# Editing a Minibinder Against Lysozyme: Worked Predictions

The target is a lysozyme from Pseudomonadota.

Target sequence: MLPEKLLQLARRFEGLSLVPYICPAGVPTIGYGHTGRDVPAMGRIDRETAEAFLYIDMARAFVGAGKASPVLWTDEMKHAAIADFCFNLGVGRYRTSTLRRKGVDKGNWPRAAKELRRWVWGGGRRLPGLVRRREAEVALLLGNPAGGDSRSGGRQDG

Starting minibinder, the first current lead: MTKEEQKEAAHRLLFNFVREEVGSERAEKLRGVFKPLADDIKAKGLVEIADFLHRAFLEETKRRGL

Backbone model:
């Protein structure tokens, strides 16, 4: 079963459309950020189908991340963080990245968090939505709670 | 899209994922595992069926060294 936190993260950042639309990058899209040849030109899907597309898309990203970085199979939340990155930006970009080679594959999670935070550019601009998504991935990667336990410096810069 | 068309799109998406992971011959051998489950999505929901197939696929590929 895929981690629920991966699905929650994807729903949060992709949003839901039950009808096809063209995303800002010019790609036909439906559901929770689902793209590909099976996106209909017209019509609608129901929410159950949007959830199924999300689950299959996240399963593909989860497997792709795990194949690229076998260490992730030992830590479900770190695996989920990298799976979201792979879904959002592509497993190809992950495979060739310093995020993979110098962070994840070395078990260097502070470095992996630093590398994740660099992936915030689209169309030559730093995008606040990508910044927020990378920070959510970093939180999942490091196991950081959102609140109380960080009063004395729980979250480190880096 | 009709509900049947949506089911077929989900089945095609899942089969294409499996084919990309294990190749066409092995994907056809696995078709019998996931097709009956996908046909019953009303009873269990498509998300739960996809999760079961994903987990079974990963375990089978590890067992076979794929």
């Amino acid at each position: 079963m895929l981690p629920e936190k991966l699905l929650q993260l994807a729903r949060r950042f992709e949003g839901l459309s039950l009808v096809p639309y063209i995303c800002p990058a010019g790609v036909p899209t439906i559901g929770y950020g689902h793209t590909g040849r099976d996106v209909p030109a017209m019509g609608r899907i129901d929410r159950e189908t949007a959830e199924a597309f999300l689950y299959i898309d996240m399963a593909r990203a989860f497997v792709g991340a795990g194949k690229a970085s076998p260490v992730l199979w030992t830590d479900e939340m770190k695996h989920a963080a990298i799976a979201d990155f792979c879904f959002n930006l592509g497993v190809g970009r992950y495979r060739t990245s310093t995020l993979r080679r110098k962070g994840v594959d070395k078990g260097n999670w502070p470095r992996a968090a630093k590398e994740l935070r660099r992936w915030v550019w689209g169309g030559g601009r730093r995008l606040p939505g990508l910044v927020r998504r990378r920070e959510a991935e970093v939180a999942l990667l490091l196991g950081n709670p959102a609140g109380g336990d960080s009063r004395s410096g729980g979250r480190q810069d880096g | 899209m009709t509900k049947e068309e949506q089911k077929e799109a989900a089945h095609r998406l899942l089969f294409n994922f499996v084919r990309e992971e294990v190749g066409s011959e092995r994907a056809e051998k696995l078709r019998g595992v996931f097709k009956p489950l996908a046909d019953d999505i009303k009873a269990k929901g498509l998300v739960e069926i996809a999760d079961f197939l994903h987990r079974a696929f990963l375990e089978e590929t590890k067992r076979r060294g794929l």

Both the structures and the effects below are computed, each from a modelled complex judged at its binding interface; nothing here is measured.

## Gln6→Met with Ala10→Gly

Both positions lie on the binder's helix 1. Gln6 packs against the target's Ile45 and Thr49, and its side chain hydrogen-bonds to Thr49 and to the backbone of Asp46. Ala10 packs on the target's Phe53. What happens if Gln6 becomes Met and Ala10 becomes Gly?

Prediction: affinity decreases sharply, and the current lead stays as it was. The model no longer settles on a trustworthy binding arrangement, so there are no new contacts to read. Met cannot replace the amide's hydrogen bonds, which may contribute, but the two edits are not separated.

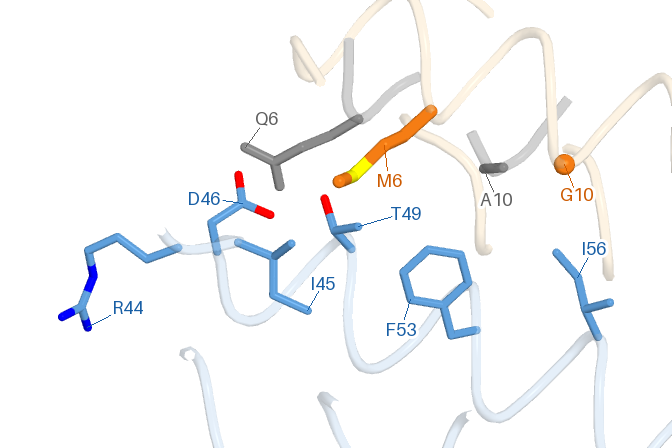
Gln6→Met and Ala10→Gly near the target's Arg44, Ile45, Asp46, Thr49, Phe53 and Ile56, with old side chains gray, new ones orange and target residues blue. Throughout, dashed lines are the polar contacts of just the one model drawn; a bond that most other predictions lack is treated as absent in the text.

## Leu13→Phe

Leu13, on helix 1, packs among the target's His34, Phe53 and Ile56. Does a larger, aromatic side chain suit this spot?

Prediction: the edit is expected to impair binding severely, so Leu13 stays. The candidate yields no reliable placement on the target. Phe is bulkier than Leu, and the likely problem is a lack of room.

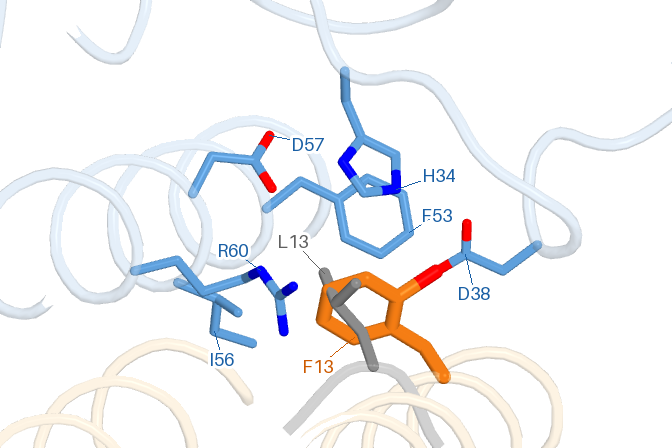
Leu13→Phe near the target's His34, Asp38, Phe53, Ile56, Asp57 and Arg60.

## Arg12→His with Leu13→Phe

Arg12 makes only slight contact with the target's Asp38, while its neighbor Leu13 packs on His34, Phe53 and Ile56. How does the current lead respond when Arg12→His accompanies Leu13→Phe?

Prediction: affinity again drops steeply, and neither edit is kept. The binding arrangement is again uncertain. Since Leu13→Phe alone gives the same result, the bulk of Phe13 probably suffices to explain it; the effect of His12 remains unknown.

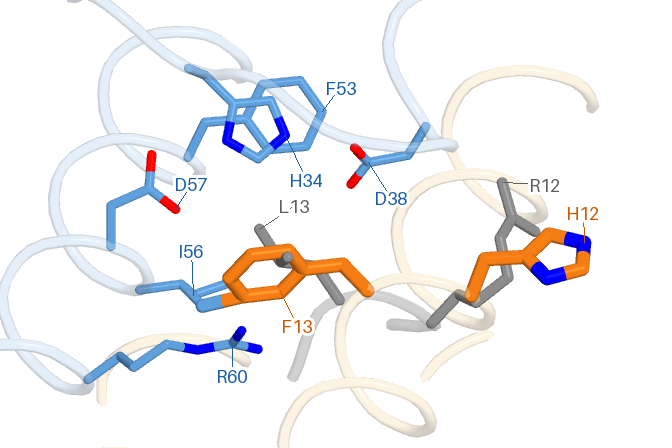
Arg12→His and Leu13→Phe near the target's His34, Asp38, Phe53, Ile56, Asp57 and Arg60.

## Gln6→Ile

Gln6 still combines packing on the target's Ile45 and Thr49 with hydrogen bonds to Thr49 and the Asp46 backbone. Can a purely greasy side chain take over?

Prediction: this single edit is predicted to impair binding badly, and the current lead keeps Gln6. No dependable pose emerges. Ile can pack but its side chain cannot hydrogen-bond, so the loss of polar contacts is a reasonable inference.

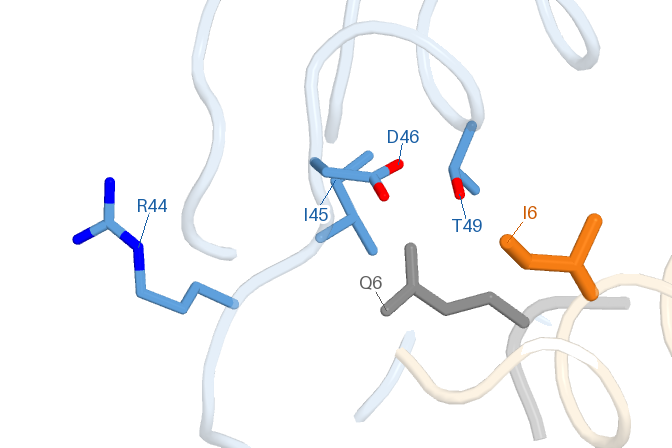
Gln6→Ile near the target's Arg44, Ile45, Asp46 and Thr49.

## Gln6→Asn with Ala9→Leu

Asn keeps the amide of Gln6 on a shorter side chain. Ala9, also on helix 1, packs on the target's Phe53, and Leu would be larger. Is the current lead better with both edits?

Prediction: affinity falls by a large margin, and both edits are dropped. The modelled complex is not confident enough to show replacement contacts. Asn6 may be too short to reach what Gln6 reaches, or Leu9 too large; this candidate cannot say which.

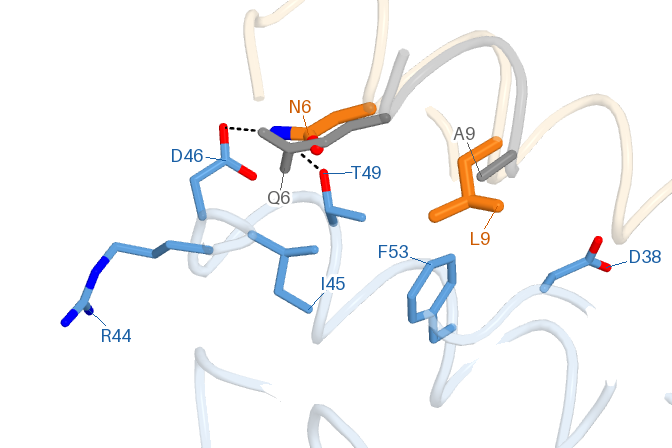
Gln6→Asn and Ala9→Leu near the target's Asp38, Arg44, Ile45, Asp46, Thr49 and Phe53.

## Phe17→Met with Leu46→Lys

Phe17, on helix 1, packs on the target's Ala59, Arg60 and Val63. Leu46, on helix 3, packs on Ala52, and its backbone hydrogen-bonds to Glu48. What follows from Phe17→Met and Leu46→Lys?

Prediction: the pair is predicted to impair binding strongly, leaving the current lead unchanged. Neither new side chain has a confidently modelled position. Lys46 puts a charge where a greasy side chain met Ala52, a plausible cost, though Met17 may matter as well.

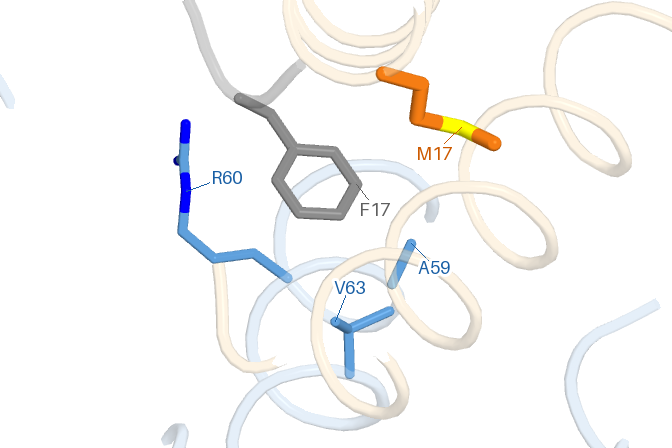
Phe17→Met, laid onto the earlier design's pose, near the target's Ala59, Arg60 and Val63.

## Asp51→Tyr with Leu58→Trp

Both residues sit on helix 3. Asp51 packs on and hydrogen-bonds to the target's Tyr55, while Leu58 packs on Trp73. Do two large aromatic side chains serve better?

Prediction: affinity is essentially unchanged, so the current lead stays. The pose shifts: Tyr51 now packs on Phe62 and Trp73, and Trp58 on Pro70. New aromatic packing seems to offset the lost hydrogen bond and the old Trp73 contact, without a net gain.

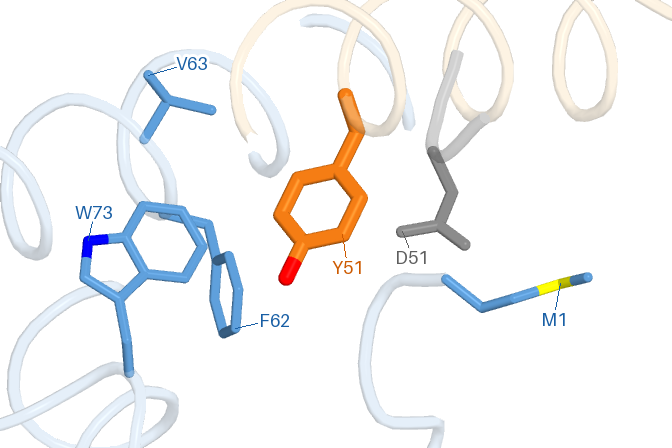
Asp51→Tyr, with the old binder laid onto the new pose, near the target's Met1, Phe62, Val63 and Trp73.

## Ala43→Ile with His54→Leu

On helix 3, Ala43 has no steady contact with the target, and His54 packs on the target's Leu2 and Ala59. What do two greasier side chains do here?

Prediction: affinity increases greatly, and both edits enter the current lead. Ile43 packs on Glu48 and Thr49, and Leu54 on Leu2 and Phe62. The pose also shifts, with the binder's Met1 moving from Pro40 to Met42 and Gly43. Added nonpolar surface probably helps, but the edits' shares are unknown.

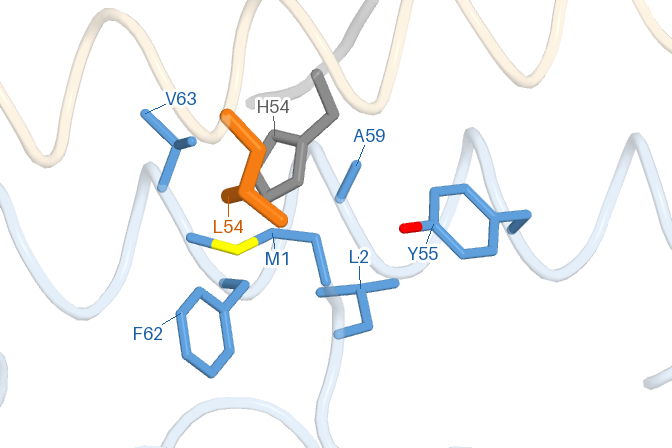
His54→Leu near the target's Met1, Leu2, Tyr55, Ala59, Phe62 and Val63.

## Leu54→Ile with Leu66→Glu

Leu54 packs on the target's Leu2 and Phe62. Leu66, in the binder's final loop, packs on Pro70. Can Ile54 and Glu66 replace them?

Prediction: the candidate is predicted to impair binding, and neither edit is retained. Ile54 keeps Leu2 but exchanges Phe62 for Ala59, while Glu66 has no steady contact. Losing nonpolar packing at Pro70 may contribute, though the edits are not isolated.

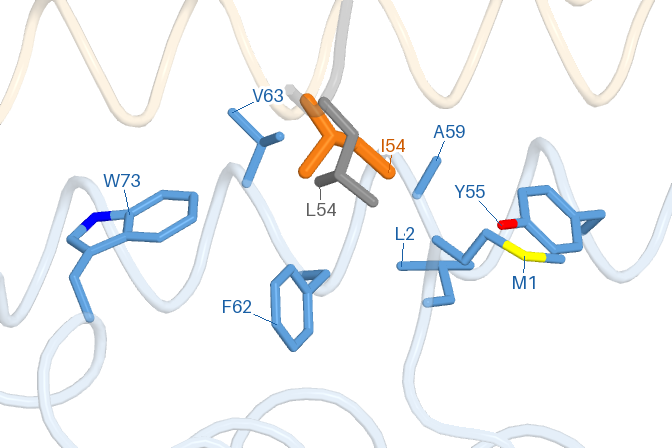
Leu54→Ile near the target's Met1, Leu2, Tyr55, Ala59, Phe62, Val63 and Trp73.

## Met1→Phe with Leu54→Ile

The binder's Met1 packs on the target's Met42 and Gly43 and shares a backbone hydrogen bond with Arg44. Leu54 packs on Leu2 and Phe62. Does Phe1 change the picture for Ile54?

Prediction: affinity decreases sharply, and the current lead keeps Met1 and Leu54. Phe1 retains Met42 and the backbone bond but loses Gly43; Ile54 holds both old contacts and adds Ala59. These modest changes do not explain so large a drop.

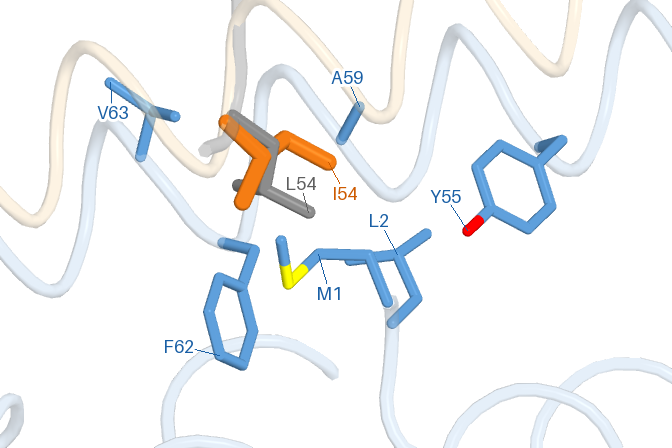
Leu54→Ile near the target's Met1, Leu2, Tyr55, Ala59, Phe62 and Val63.

## Ala10→Val

Ala10, on helix 1, packs on the target's Phe53. Is there use for a slightly larger nonpolar side chain?

Prediction: this edit is predicted to improve binding, and Val10 joins the current lead. It keeps Phe53 and adds Ala52. Phe17 also gains Ile56, although Ile43 loses Thr49 and Leu54 loses Phe62. The extra nonpolar surface at position 10 is the likely benefit.

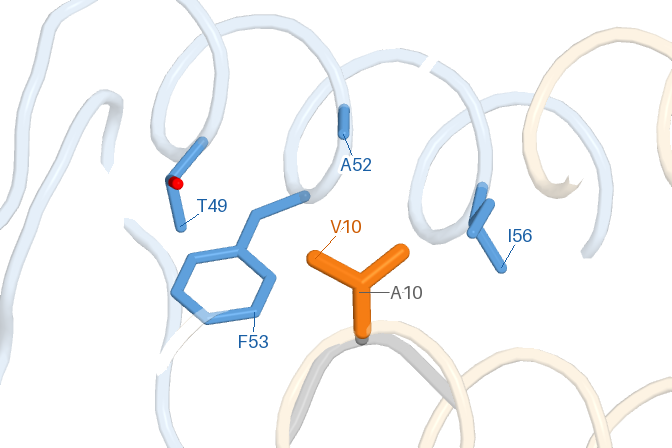
Ala10→Val near the target's Thr49, Ala52, Phe53 and Ile56.

## Val47→Ile

Val47, on helix 3, packs on the target's Ala52 and Tyr55. What does one more carbon do?

Prediction: affinity decreases, so Val47 remains in the current lead. Ile47 touches the same two residues. Elsewhere the binder's Met1 trades Met42 and Gly43 for Pro40, Ala9 gains Asp38 and Ile43 regains Thr49. The contacts give no clear reason for the decline.

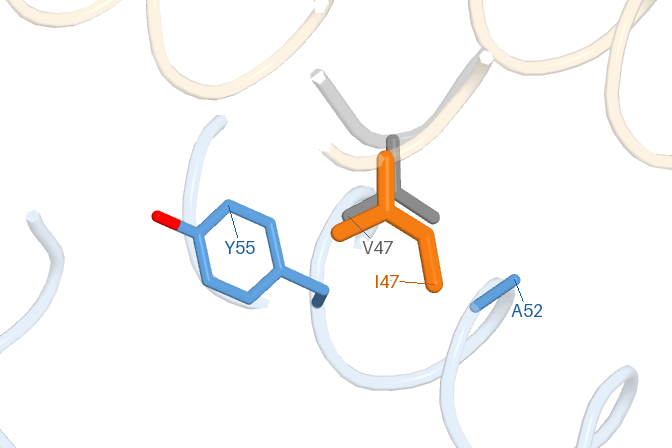
Val47→Ile near the target's Ala52 and Tyr55.

## Asn16→Asp with Phe57→Ile

Asn16, on helix 1, has no steady target contact. Phe57, on helix 3, packs on the target's Lys67 and Trp73. How does the current lead fare with Asp16 and Ile57?

Prediction: affinity increases, and both edits are carried forward. Asp16 forms a salt bridge with Arg37, while Ile57 keeps Trp73 and exchanges Lys67 for Val63. Opposite charges and a nonpolar match both suit their surroundings, but the gain belongs to the pair.

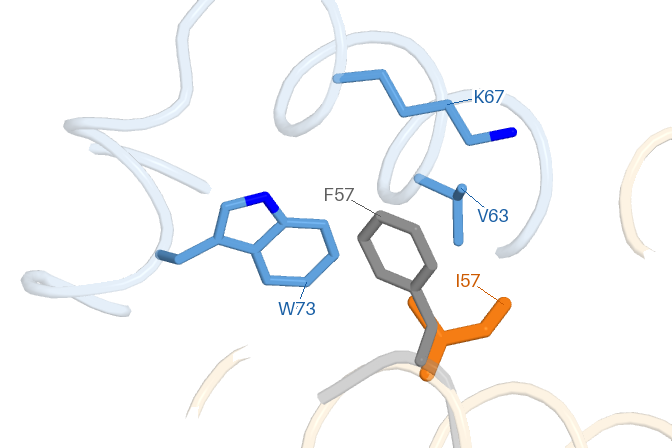
Phe57→Ile near the target's Val63, Lys67 and Trp73.

## Leu13→Thr with Val47→Ile

Leu13 packs on the target's His34, Phe53 and Ile56; Val47 packs on Ala52 and Tyr55. Can a smaller, polar Thr13 work alongside Ile47?

Prediction: the pair is predicted to impair binding severely, and the current lead is unchanged. Thr13 keeps all three contacts and adds a hydrogen bond to Asp38; Ile47 keeps both of its own. Thr offers less nonpolar surface than Leu, a possible cost that the contact pattern does not reveal.

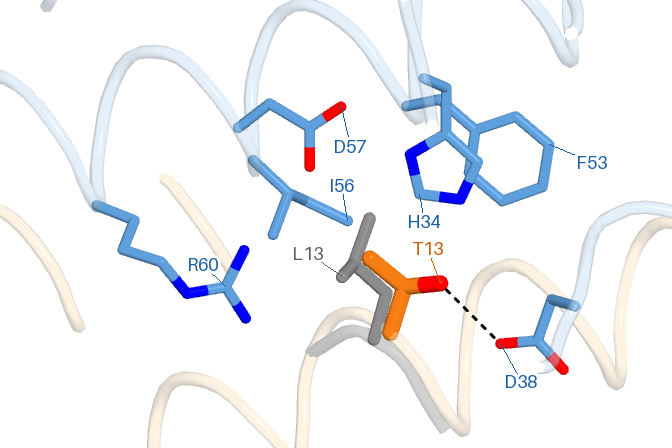
Leu13→Thr near the target's His34, Asp38, Phe53, Ile56, Asp57 and Arg60.

## Leu14→Ile with Asp51→Tyr

Leu14 only grazes the target's Ile56. In the current lead, Asp51 hydrogen-bonds to Tyr55 and to the backbone of the target's Met1, and packs on both residues. What do Ile14 and Tyr51 bring?

Prediction: affinity decreases, and neither edit is kept. Ile14 packs on Ile56, and Tyr51 packs on Met1, Leu2, Tyr55 and Ala59. The broader packing comes without Asp51's hydrogen bonds, whose loss may outweigh it.

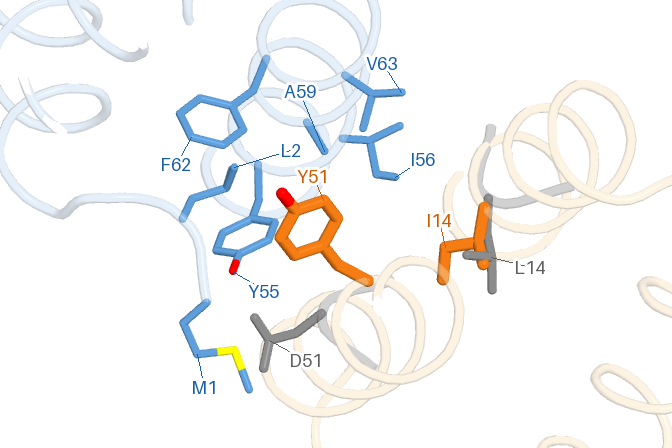
Leu14→Ile and Asp51→Tyr near the target's Met1, Leu2, Tyr55, Ile56, Ala59, Phe62 and Val63.

## Met1→Gln with Leu54→Phe

The binder's Met1 packs on the target's Pro40 and shares a backbone hydrogen bond with Arg44. Leu54 packs on the target's Met1 and Leu2. Would Gln1 and Phe54 do more?

Prediction: the candidate is predicted to impair binding, so both edits are rejected. Gln1 packs on Met42 and Gly43 and hydrogen-bonds to the Gly43 backbone, but loses the Arg44 bond. Phe54 adds Tyr55, Ala59, Phe62 and Val63, yet Ile43 loses Glu48 and Ile57 loses Trp73. Those losses may matter more than Phe54's gains.

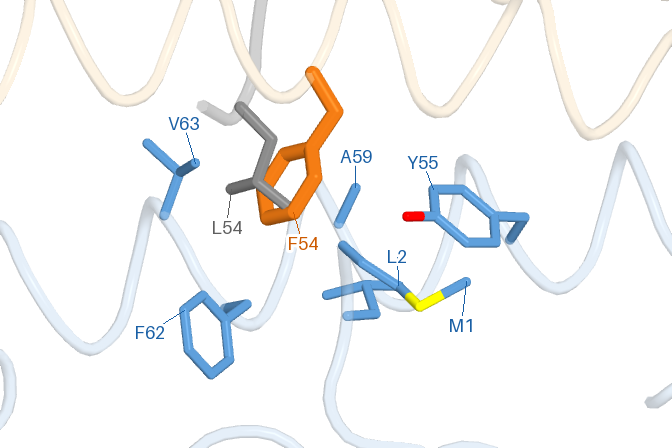
Leu54→Phe near the target's Met1, Leu2, Tyr55, Ala59, Phe62 and Val63.

## The best design

The overall best is the current lead carrying Ala10→Val, Asn16→Asp, Ala43→Ile, His54→Leu and Phe57→Ile. Its predicted affinity is far higher than the starting design's, and its modelled interface is confident.

Final sequence: MTKEEQKEAVHRLLFDFVREEVGSERAEKLRGVFKPLADDIKIKGLVEIADFLLRAILEETKRRGL

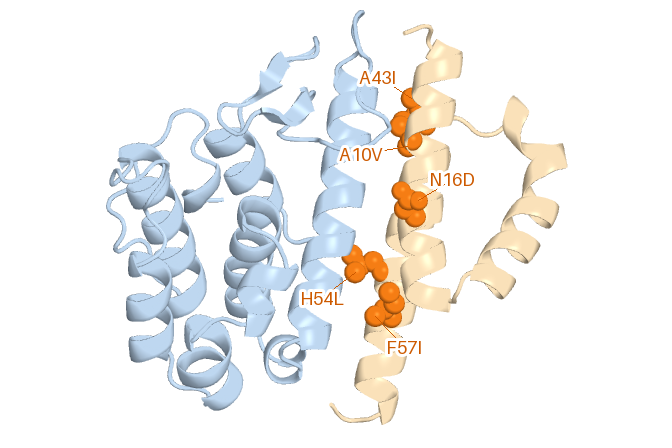
The whole final complex, with the target pale blue, the binder pale orange and the side chains that differ from the start as orange spheres.

## What this target wants from a binder

The predictions favor a nonpolar core on helix 1. Leu13 belongs among the target's His34, Phe53 and Ile56: Phe alone fails there, and Thr fares badly alongside Ile47. Val10 is favored over Ala beside Ala52 and Phe53. Phe17 appears worth keeping, though its only test also changed Leu46.

Position 6 favors Gln, with both hydrogen-bonding ability and length. Ile fails alone; Met and Asn fail in pairs.

On helix 3, medium-sized nonpolar side chains are favored: Ile43, Val47, Leu54 and Ile57. Only Val47 over Ile is tested singly. Ile and Phe at position 54 both do worse, always with a second edit. Asp51 looks useful for its hydrogen bonds, but Tyr51 was neutral in one pairing and harmful in another.

Charge should complement the target, as Asp16 does with Arg37. Lys3 facing Asp46 and Glu48, Glu20 facing Arg60 and Glu21 facing Lys67 follow the same logic, though none was varied.

The predictions advise against adding bulk at Leu13, giving up Gln6's polar contacts, or assuming that more contacts mean tighter binding.